Side-chain changes in a nanobody against intraflagellar transport protein 25 homolog

Our target is the intraflagellar transport protein 25 homolog from Scleractinia: MFDVALSSAGATIALATSFDENHPPENIIDGSLDTFWPTTGMFPQEFIITFSALMSIGNIKLLSSNVKALSIEKSTKTEALDFEPLVDKEYEHSEGQMQRDEIKIPVTSACHLKFVIKSGFDHFVSIHNVSVDGTAVH

Our binder starts as this nanobody, numbered straight along the chain: QLQLVESGGGLVQAGGSLRLSCTASGSSFLMGWFRQGPGKEREFVASIIVGNGNTYYVDSVKGRFTISRDNAKNTLYLQMNSLKSEDTAVYYCAAYEFVGGRSLRHWGKGTRVTVSS

This is the structural model for those sequences.
């Protein structure tokens, strides 16, 4: 098992609906807890992590701020298409604190994960890190 | 601790203009304006990312309000044009920072804007 979502492990951000050049979406997968990607428009906002290969995954760790409702979807296609639901999360507001969540899922295959931020406790949210425990599948 | 001091509020006739200022004692990655009208919850108005100047507005003020910042003076502005009675509120400056694993939003004390018909 290793973090298959790290950019150093070959993962990429295939799509992000918000952009700020000083806080690019690649900050989500750089392994640093000191970087972040902020949303820059109205909800919903989303980003897609594409793994370097088809991966078997079972655990998603998220470090964020101000997220209220989040859906995670997956795809096993070569292109980031035909996403299917994986998990829905609803967070409570914890003023002044970062949101740290370890999302355990039944082991599944994915080439892509789509994170859909449906709402937040502020006009924006920030994603500081996503890590995903997994292994390559043939 | 980051300190925020608003000024520029007052009484203005509908259709008029007003410019709010907020001086910050330090830096943050994003600053903005919120407002709280009589009997209402505090709502987002506008924000600006300090580093690149990108701005965001609630739909009800787009085209009428302009947020800007003077980096040299560490001062945030809200230019409010074509004011309406529903713009009557206490306006609060806000600033955001991420420090030591904490997400912090700082508030000023507010400045009152009253729009008369």
């Amino acid at each position: 098992m290793f973090d298959v979502a790290l950019s150093s492990a070959g993962a990429t951000i295939a799509l992000a609906t918000s952009f700020d050049e000083n806080h690019p979406p690649e900050n989500i997968i750089d392994g640093s807890l000191d970087t972040f990607w902020p949303t820059t428009g109205m909800f919903p906002q989303e980003f897609i992590i594409t793994f370097s290969a088809l991966m078997s995954i079972g655990n998603i760790k998220l470090l964020s701020s101000n997220v209220k409702a989040l859906s995670i979807e997956k795809s096993t296609k070569t292109e980031a298409l035909d996403f299917e639901p994986l998990v829905d999360k609803e967070y409570e507001h914890s003023e002044g604190q970062m949101q740290r969540d370890e999302i355990k899922i039944p082991v599944t295959s994915a080439c892509h994960l789509k994170f859909v931020i449906k709402s937040g406790f502020d006009h924006f949210v920030s994603i500081h890190n996503v890590s995903v425990d997994g292994t390559a599948v043939h | 601790q980051l300190q925020l001091v608003e000024s520029g509020g007052g009484l203005v006739q509908a259709g008029g203009s007003l410019r709010l200022s907020c001086t910050a004692s330090g830096s943050s990655f994003l600053m903005g304006w919120f407002r709280q009208g009589p009997g209402k919850e505090r709502e987002f108005v506008a924000s600006i990312i300090v580093g690149n100047g990108n701005t965001y507005y609630v739909d009800s003020v787009k085209g009428r309000f302009t947020i800007s910042r003077d980096n040299a003076k560490n001062t945030l502005y809200l230019q409010m044009n074509s004011l309406k009675s529903e713009d009557t509120a206490v306006y609060y400056c806000a600033a955001y920072e991420f420090v030591g694993g904490r997400s912090l939003r700082h508030w000023g004390k507010g400045t009152r804007v009253t729009v008369s018909s």

Nothing here comes from the lab bench: every structure and every outcome is a computer prediction.

1. The way I see it, giving the binder glutamate in place of Gly51 and phenylalanine in place of Tyr56 is a predicted loss for binding. Neither this design nor the starting nanobody, our reference, has a reliable placement on the target, so contacts cannot tell us why.

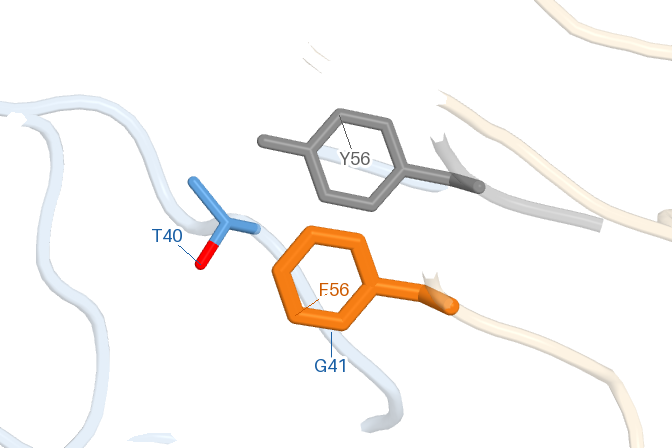
Phenylalanine in place of binder Tyr56, with target Thr40 and Gly41; in close-ups the old side chain is gray, the new one orange and the target's residues blue. These views use one predicted model apiece and draw its polar contacts as dashes; the discussion ignores those that don't recur across predictions.

2. So, tryptophan in place of Phe29 plus leucine in place of Tyr96, versus the reference: the variant is predicted to bind more weakly. One aromatic side chain of the binder grows and another loses its ring, but I have no dependable contacts and cannot separate the two effects.

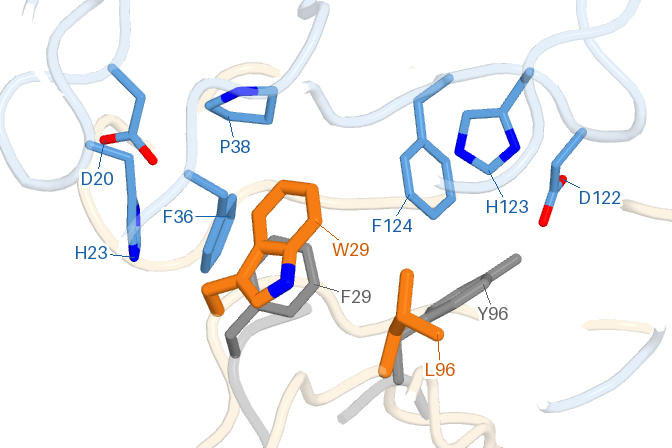
Tryptophan in place of binder Phe29 and leucine in place of Tyr96, with target residues including His23, Phe36, Asp122 and Phe124.

3. With phenylalanine in place of the binder's Gly51, predicted affinity decreases. A large ring needs more room than glycine and restricts the backbone, though with the binding geometry unsettled, that explanation is only a guess.

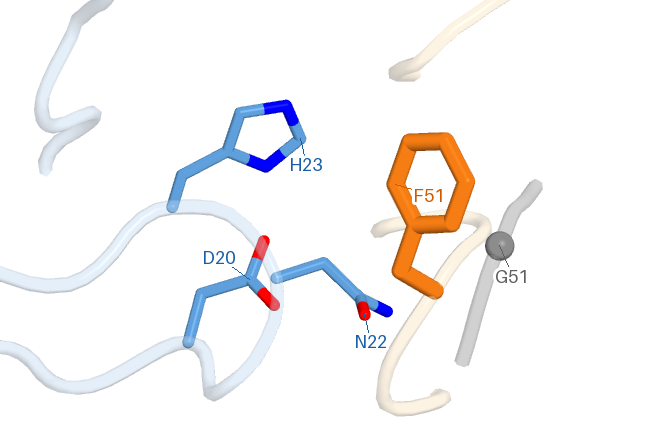
Phenylalanine in place of binder Gly51, with target Asp20, Asn22 and His23.

4. The design with valine in place of Phe29 and lysine in place of Arg102 is classed, by prediction, as affinity-reducing. The binder gives up a ring and trades one positive side chain for another. Again, there are no trustworthy contacts to explain the result.

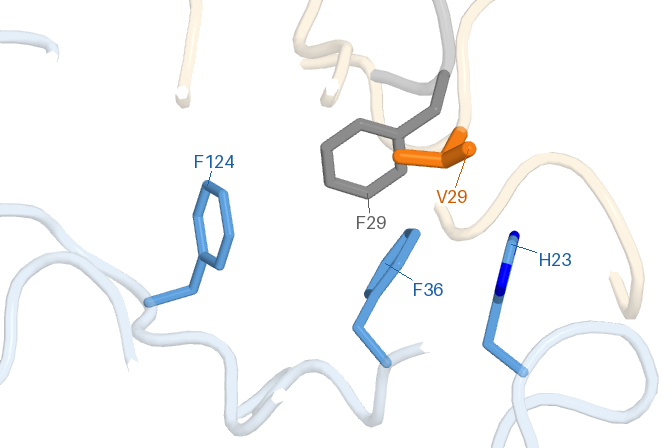
Valine in place of binder Phe29, with target His23, Phe36 and Phe124.

5. If the binder takes on glutamate in place of Leu30 and lysine in place of Arg102, its engagement with the target is expected to be impaired. Putting a charge at a hydrophobic position is the more drastic change, but the complex is too uncertain to assign blame.

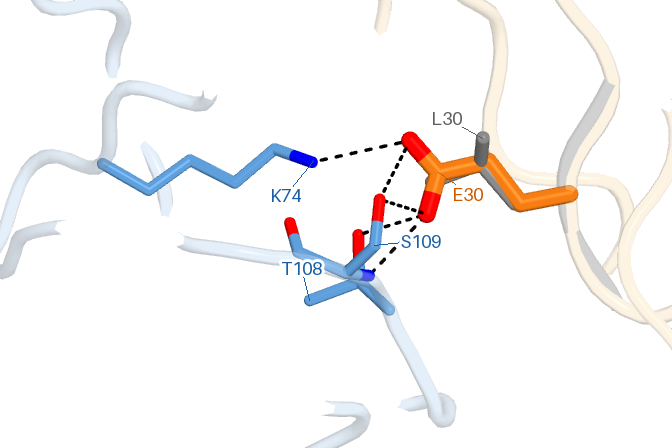
Glutamate in place of binder Leu30, with the old binder laid onto the new pose and target Lys74, Thr108 and Ser109 drawn.

6. What glutamate in place of the binder's Ser47 does to predicted binding is weaken it. A small hydroxyl side chain becomes long and charged, and I cannot reliably say what it meets. The starting nanobody remains the reference.

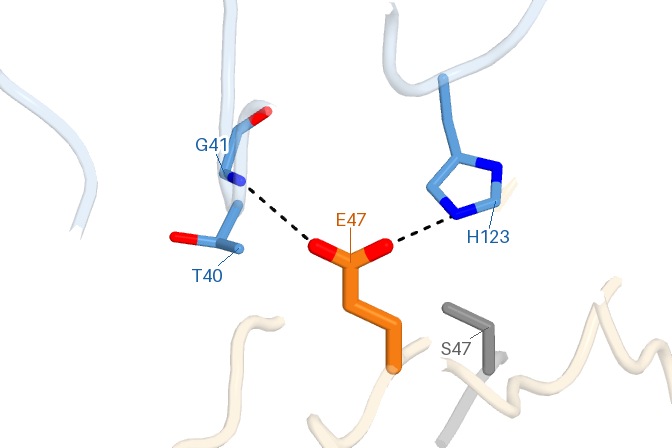
Glutamate in place of binder Ser47, with target Thr40, Gly41 and His123.

7. As I read it, phenylalanine in place of Ile49 together with leucine in place of Ser103 is a large predicted gain for binding. The nanobody now takes up a well-defined position. Its Phe49 rests against Pro38 and Thr40 in a target loop, while its Leu103 lies against target Phe124 and forms a backbone-to-backbone hydrogen bond with target Gly96. That bond uses no side-chain atoms, so leucine's own contribution is probably hydrophobic. I infer that nonpolar contact at two separate spots anchors the binder, though neither change can take sole credit. This design becomes the reference.

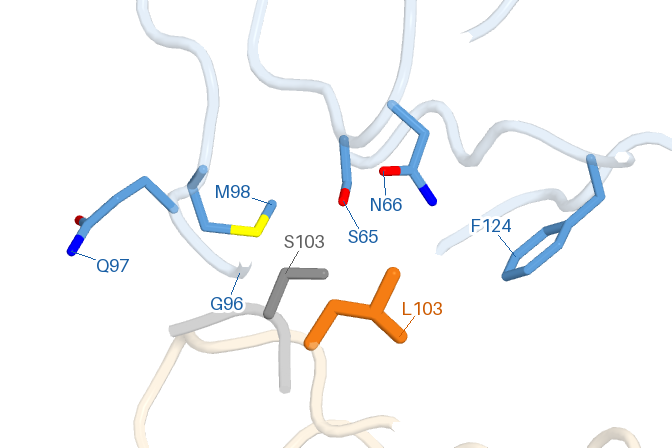
Leucine in place of binder Ser103, with target residues including Gly96, Met98 and Phe124.

8. Now, aspartate in place of Leu30 plus leucine in place of Arg102, versus the reference: the variant is predicted to bind far more weakly. In the reference, binder Leu30 leans on target Phe124, while binder Arg102 only grazes target Glu95, Gly96 and Gln97. The variant has no reliable placement. A carboxylate probably suits the Phe124 ring poorly, although removing a positive charge near Glu95 could also matter. We keep neither change.

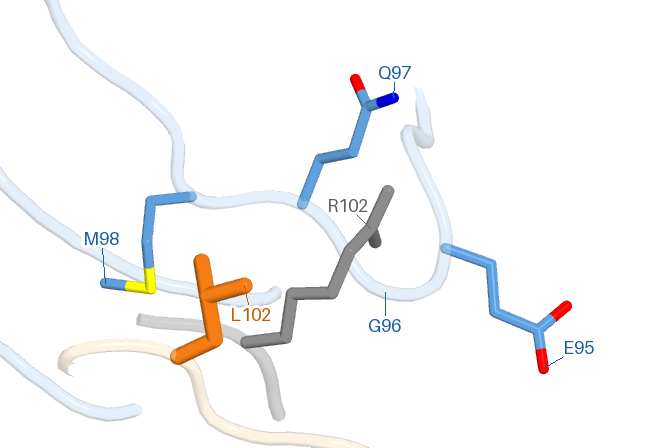
Leucine in place of binder Arg102, with target Glu95, Gly96, Gln97 and Met98.

9. With aspartate in place of the binder's Asn52, affinity is expected to increase. The asparagine hydrogen-bonds to the backbone of target Phe19. The aspartate bonds to the backbone of target Glu21 instead, and sits against both Asp20 and Glu21. Notice that this brings its negative charge close to that of Asp20. Perhaps the new fit along the loop outweighs the repulsion, but the contacts do not fully explain the gain. We carry this design forward as the reference.

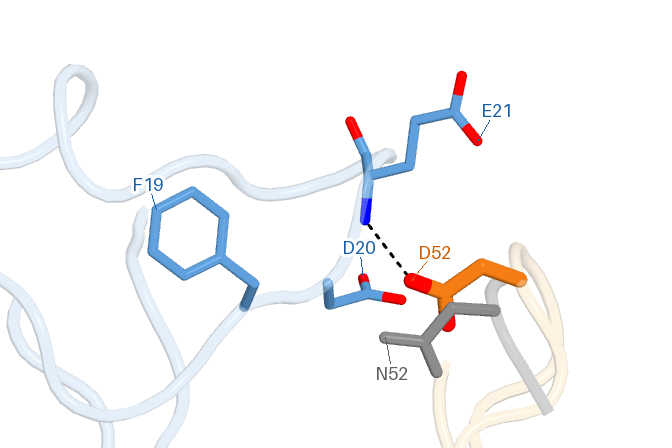
Aspartate in place of binder Asn52, with target Phe19, Asp20 and Glu21.

10. Phenylalanine in place of Gly51, made on this reference, falls in the predicted affinity-reducing class. The binder's glycine hardly reaches target Asn22, whereas the ring presses against it. Added contact need not help: a polar amide offers a hydrophobic ring little, and the binder loop may need glycine's flexibility. Gly51 stays.

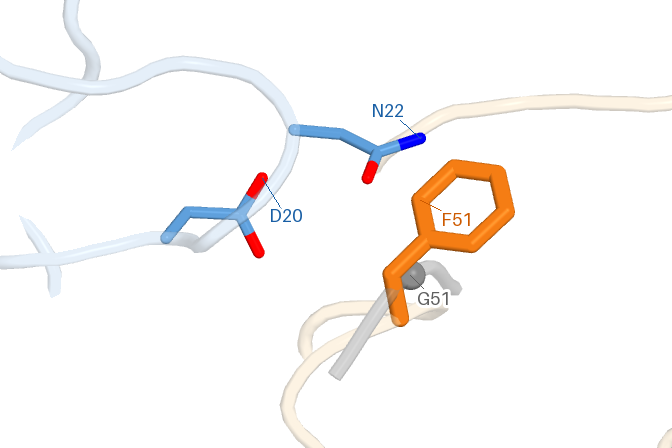
Phenylalanine in place of binder Gly51, with target Asp20 and Asn22.

11. If the binder takes on arginine in place of Phe29, its modelled engagement is severely impaired. Phe29 nestles among target His23, Phe36 and Phe124, and with arginine there the binder no longer has a clear position. A flexible, charged chain is presumably a poor substitute for a flat, nonpolar ring in this aromatic cluster. The reference stands.

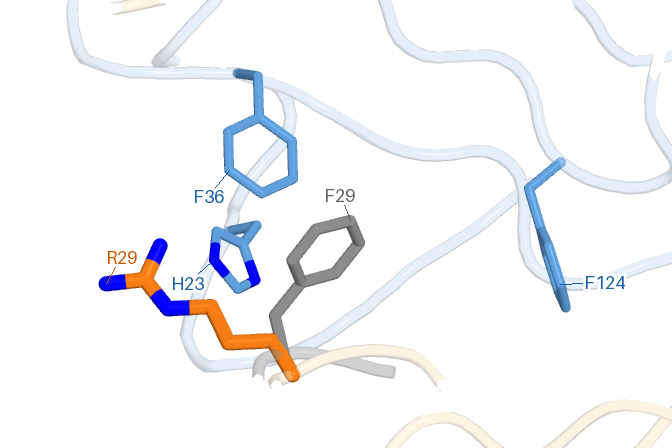
Arginine in place of binder Phe29, with target His23, Phe36 and Phe124.

12. What tyrosine in place of Phe29 and threonine in place of Ser47 do to predicted binding is weaken it greatly. In the reference, binder Phe29 occupies that aromatic cluster, and binder Ser47 touches and hydrogen-bonds to target His123. With just an added hydroxyl and an added methyl, the whole placement becomes uncertain. I suspect a tight fit at one or both sites, and neither change is kept.

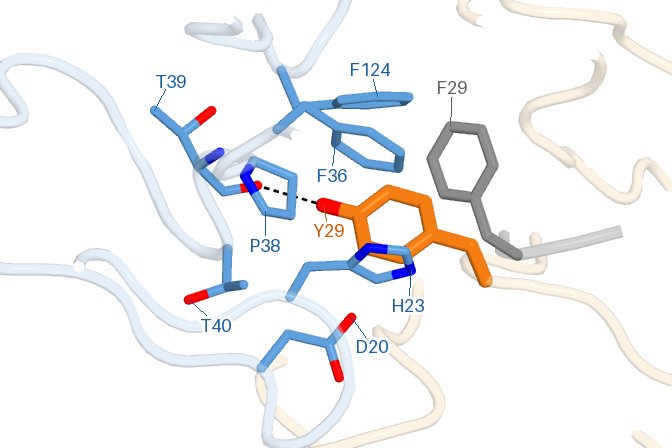
Tyrosine in place of binder Phe29, with target residues including His23, Phe36, Pro38 and Phe124.

13. To my eye, serine in place of Leu30 with phenylalanine in place of Tyr96 is a large predicted loss for binding. Binder position 30 exchanges its packing against target Phe124 for a hydrogen bond to target His123. The binder's Phe96 still meets His123 and Phe124 but, lacking the hydroxyl, loses its hydrogen bond and contact with target Asp122. Elsewhere, binder Ser47 loses its bond to His123, and binder Phe49 leaves target Asp20 and Pro38. New contacts, from binder Phe29 to target Pro38 and from binder Phe98 to target Ser126, apparently fail to compensate. Either change could be responsible, and the reference holds.

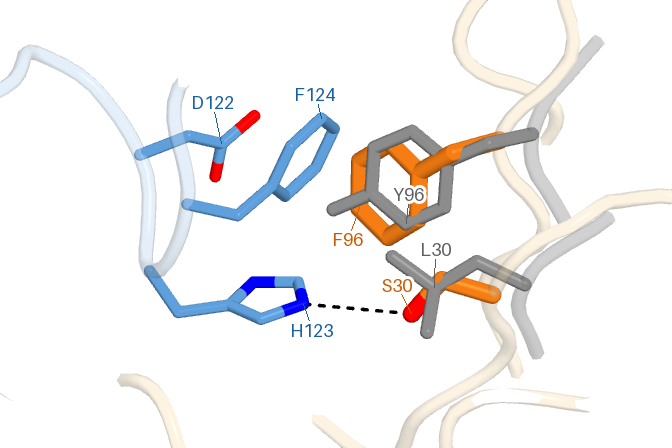
Phenylalanine in place of binder Tyr96 and serine in place of Leu30, with target Asp122, His123 and Phe124.

14. So, glycine in place of Asp52 plus phenylalanine in place of Gly101, versus the reference: the variant is predicted to bind more tightly. Binder Gly101 scarcely reaches target Met98, while Phe101 lies against both Leu33 and Met98, good hydrophobic partners for a ring. Binder Gly52 only brushes target Asp20, Glu21 and Asn22, so the hydrogen bond to Glu21 goes, and so does the like charge beside Asp20. The gain may come from new packing, relieved repulsion or both. This design is now the reference.

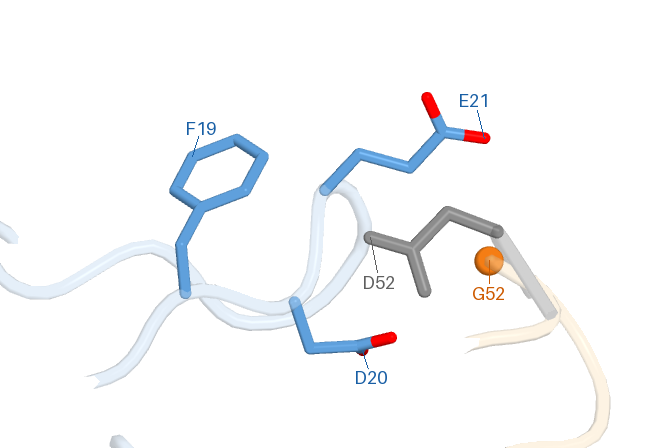
Glycine in place of binder Asp52, with target Phe19, Asp20 and Glu21.

15. With tyrosine in place of the binder's Phe49, predicted affinity stays about where it is. Either ring contacts target Asp20, Pro38 and Thr40, and tyrosine adds a hydrogen bond to the backbone of target Thr39. That bond may only repay the cost of taking the hydroxyl out of water. The reference keeps Phe49.

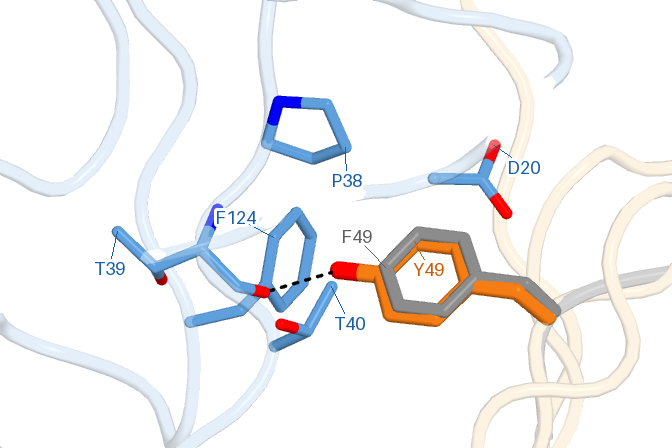
Tyrosine in place of binder Phe49, with target Asp20, Pro38, Thr39, Thr40 and Phe124.

The best overall is design 14, which differs from the start by carrying Phe49, Gly52, Phe101 and Leu103. Its interface is modelled with confidence, and its predicted binding is far better than the starting nanobody's.

Here is its sequence: QLQLVESGGGLVQAGGSLRLSCTASGSSFLMGWFRQGPGKEREFVASIFVGGGNTYYVDSVKGRFTISRDNAKNTLYLQMNSLKSEDTAVYYCAAYEFVGFRLLRHWGKGTRVTVSS

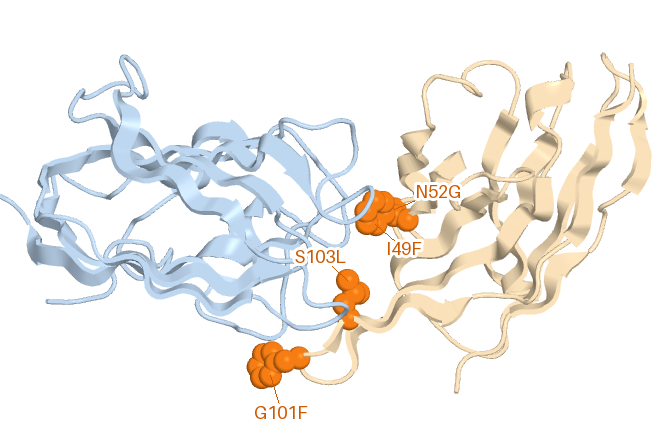
The whole final complex, with the target pale blue, the binder pale orange and the side chains that differ from the start as orange spheres.

So what does this target want? The predictions favor hydrophobic side chains spread across a site made mostly of loops. Target Phe124 is central, met by binder Phe29, Leu30, Tyr96 and Leu103. Around it, they favor a ring at binder position 49, either phenylalanine or tyrosine, against target Pro38 and Thr40. Binder Phe98 covers target Phe36, Met98 and His128, and Phe101 extends that cover to target Leu33. Binder Phe44 and Tyr56 both meet target His123.

The favored design also keeps well-placed polar groups. Binder Ser47 hydrogen-bonds to target His123, Tyr96 to target Asp122, and Asn54 to the backbone of target Phe19, while binder Arg105 forms salt bridges with target Glu95 and Asp122. Near target Asp20 to Asn22, it has glycines at positions 51 and 52. Binder positions 44, 54, 98 and 105 are never varied, so their roles rest on modelled contacts alone.

The predictions argue most directly against arginine at binder position 29, glutamate at 47 and phenylalanine at 51. From paired changes, and so less certainly, they also disfavor other replacements for Phe29, polar or acidic residues at 30, and giving up the tyrosine at 96.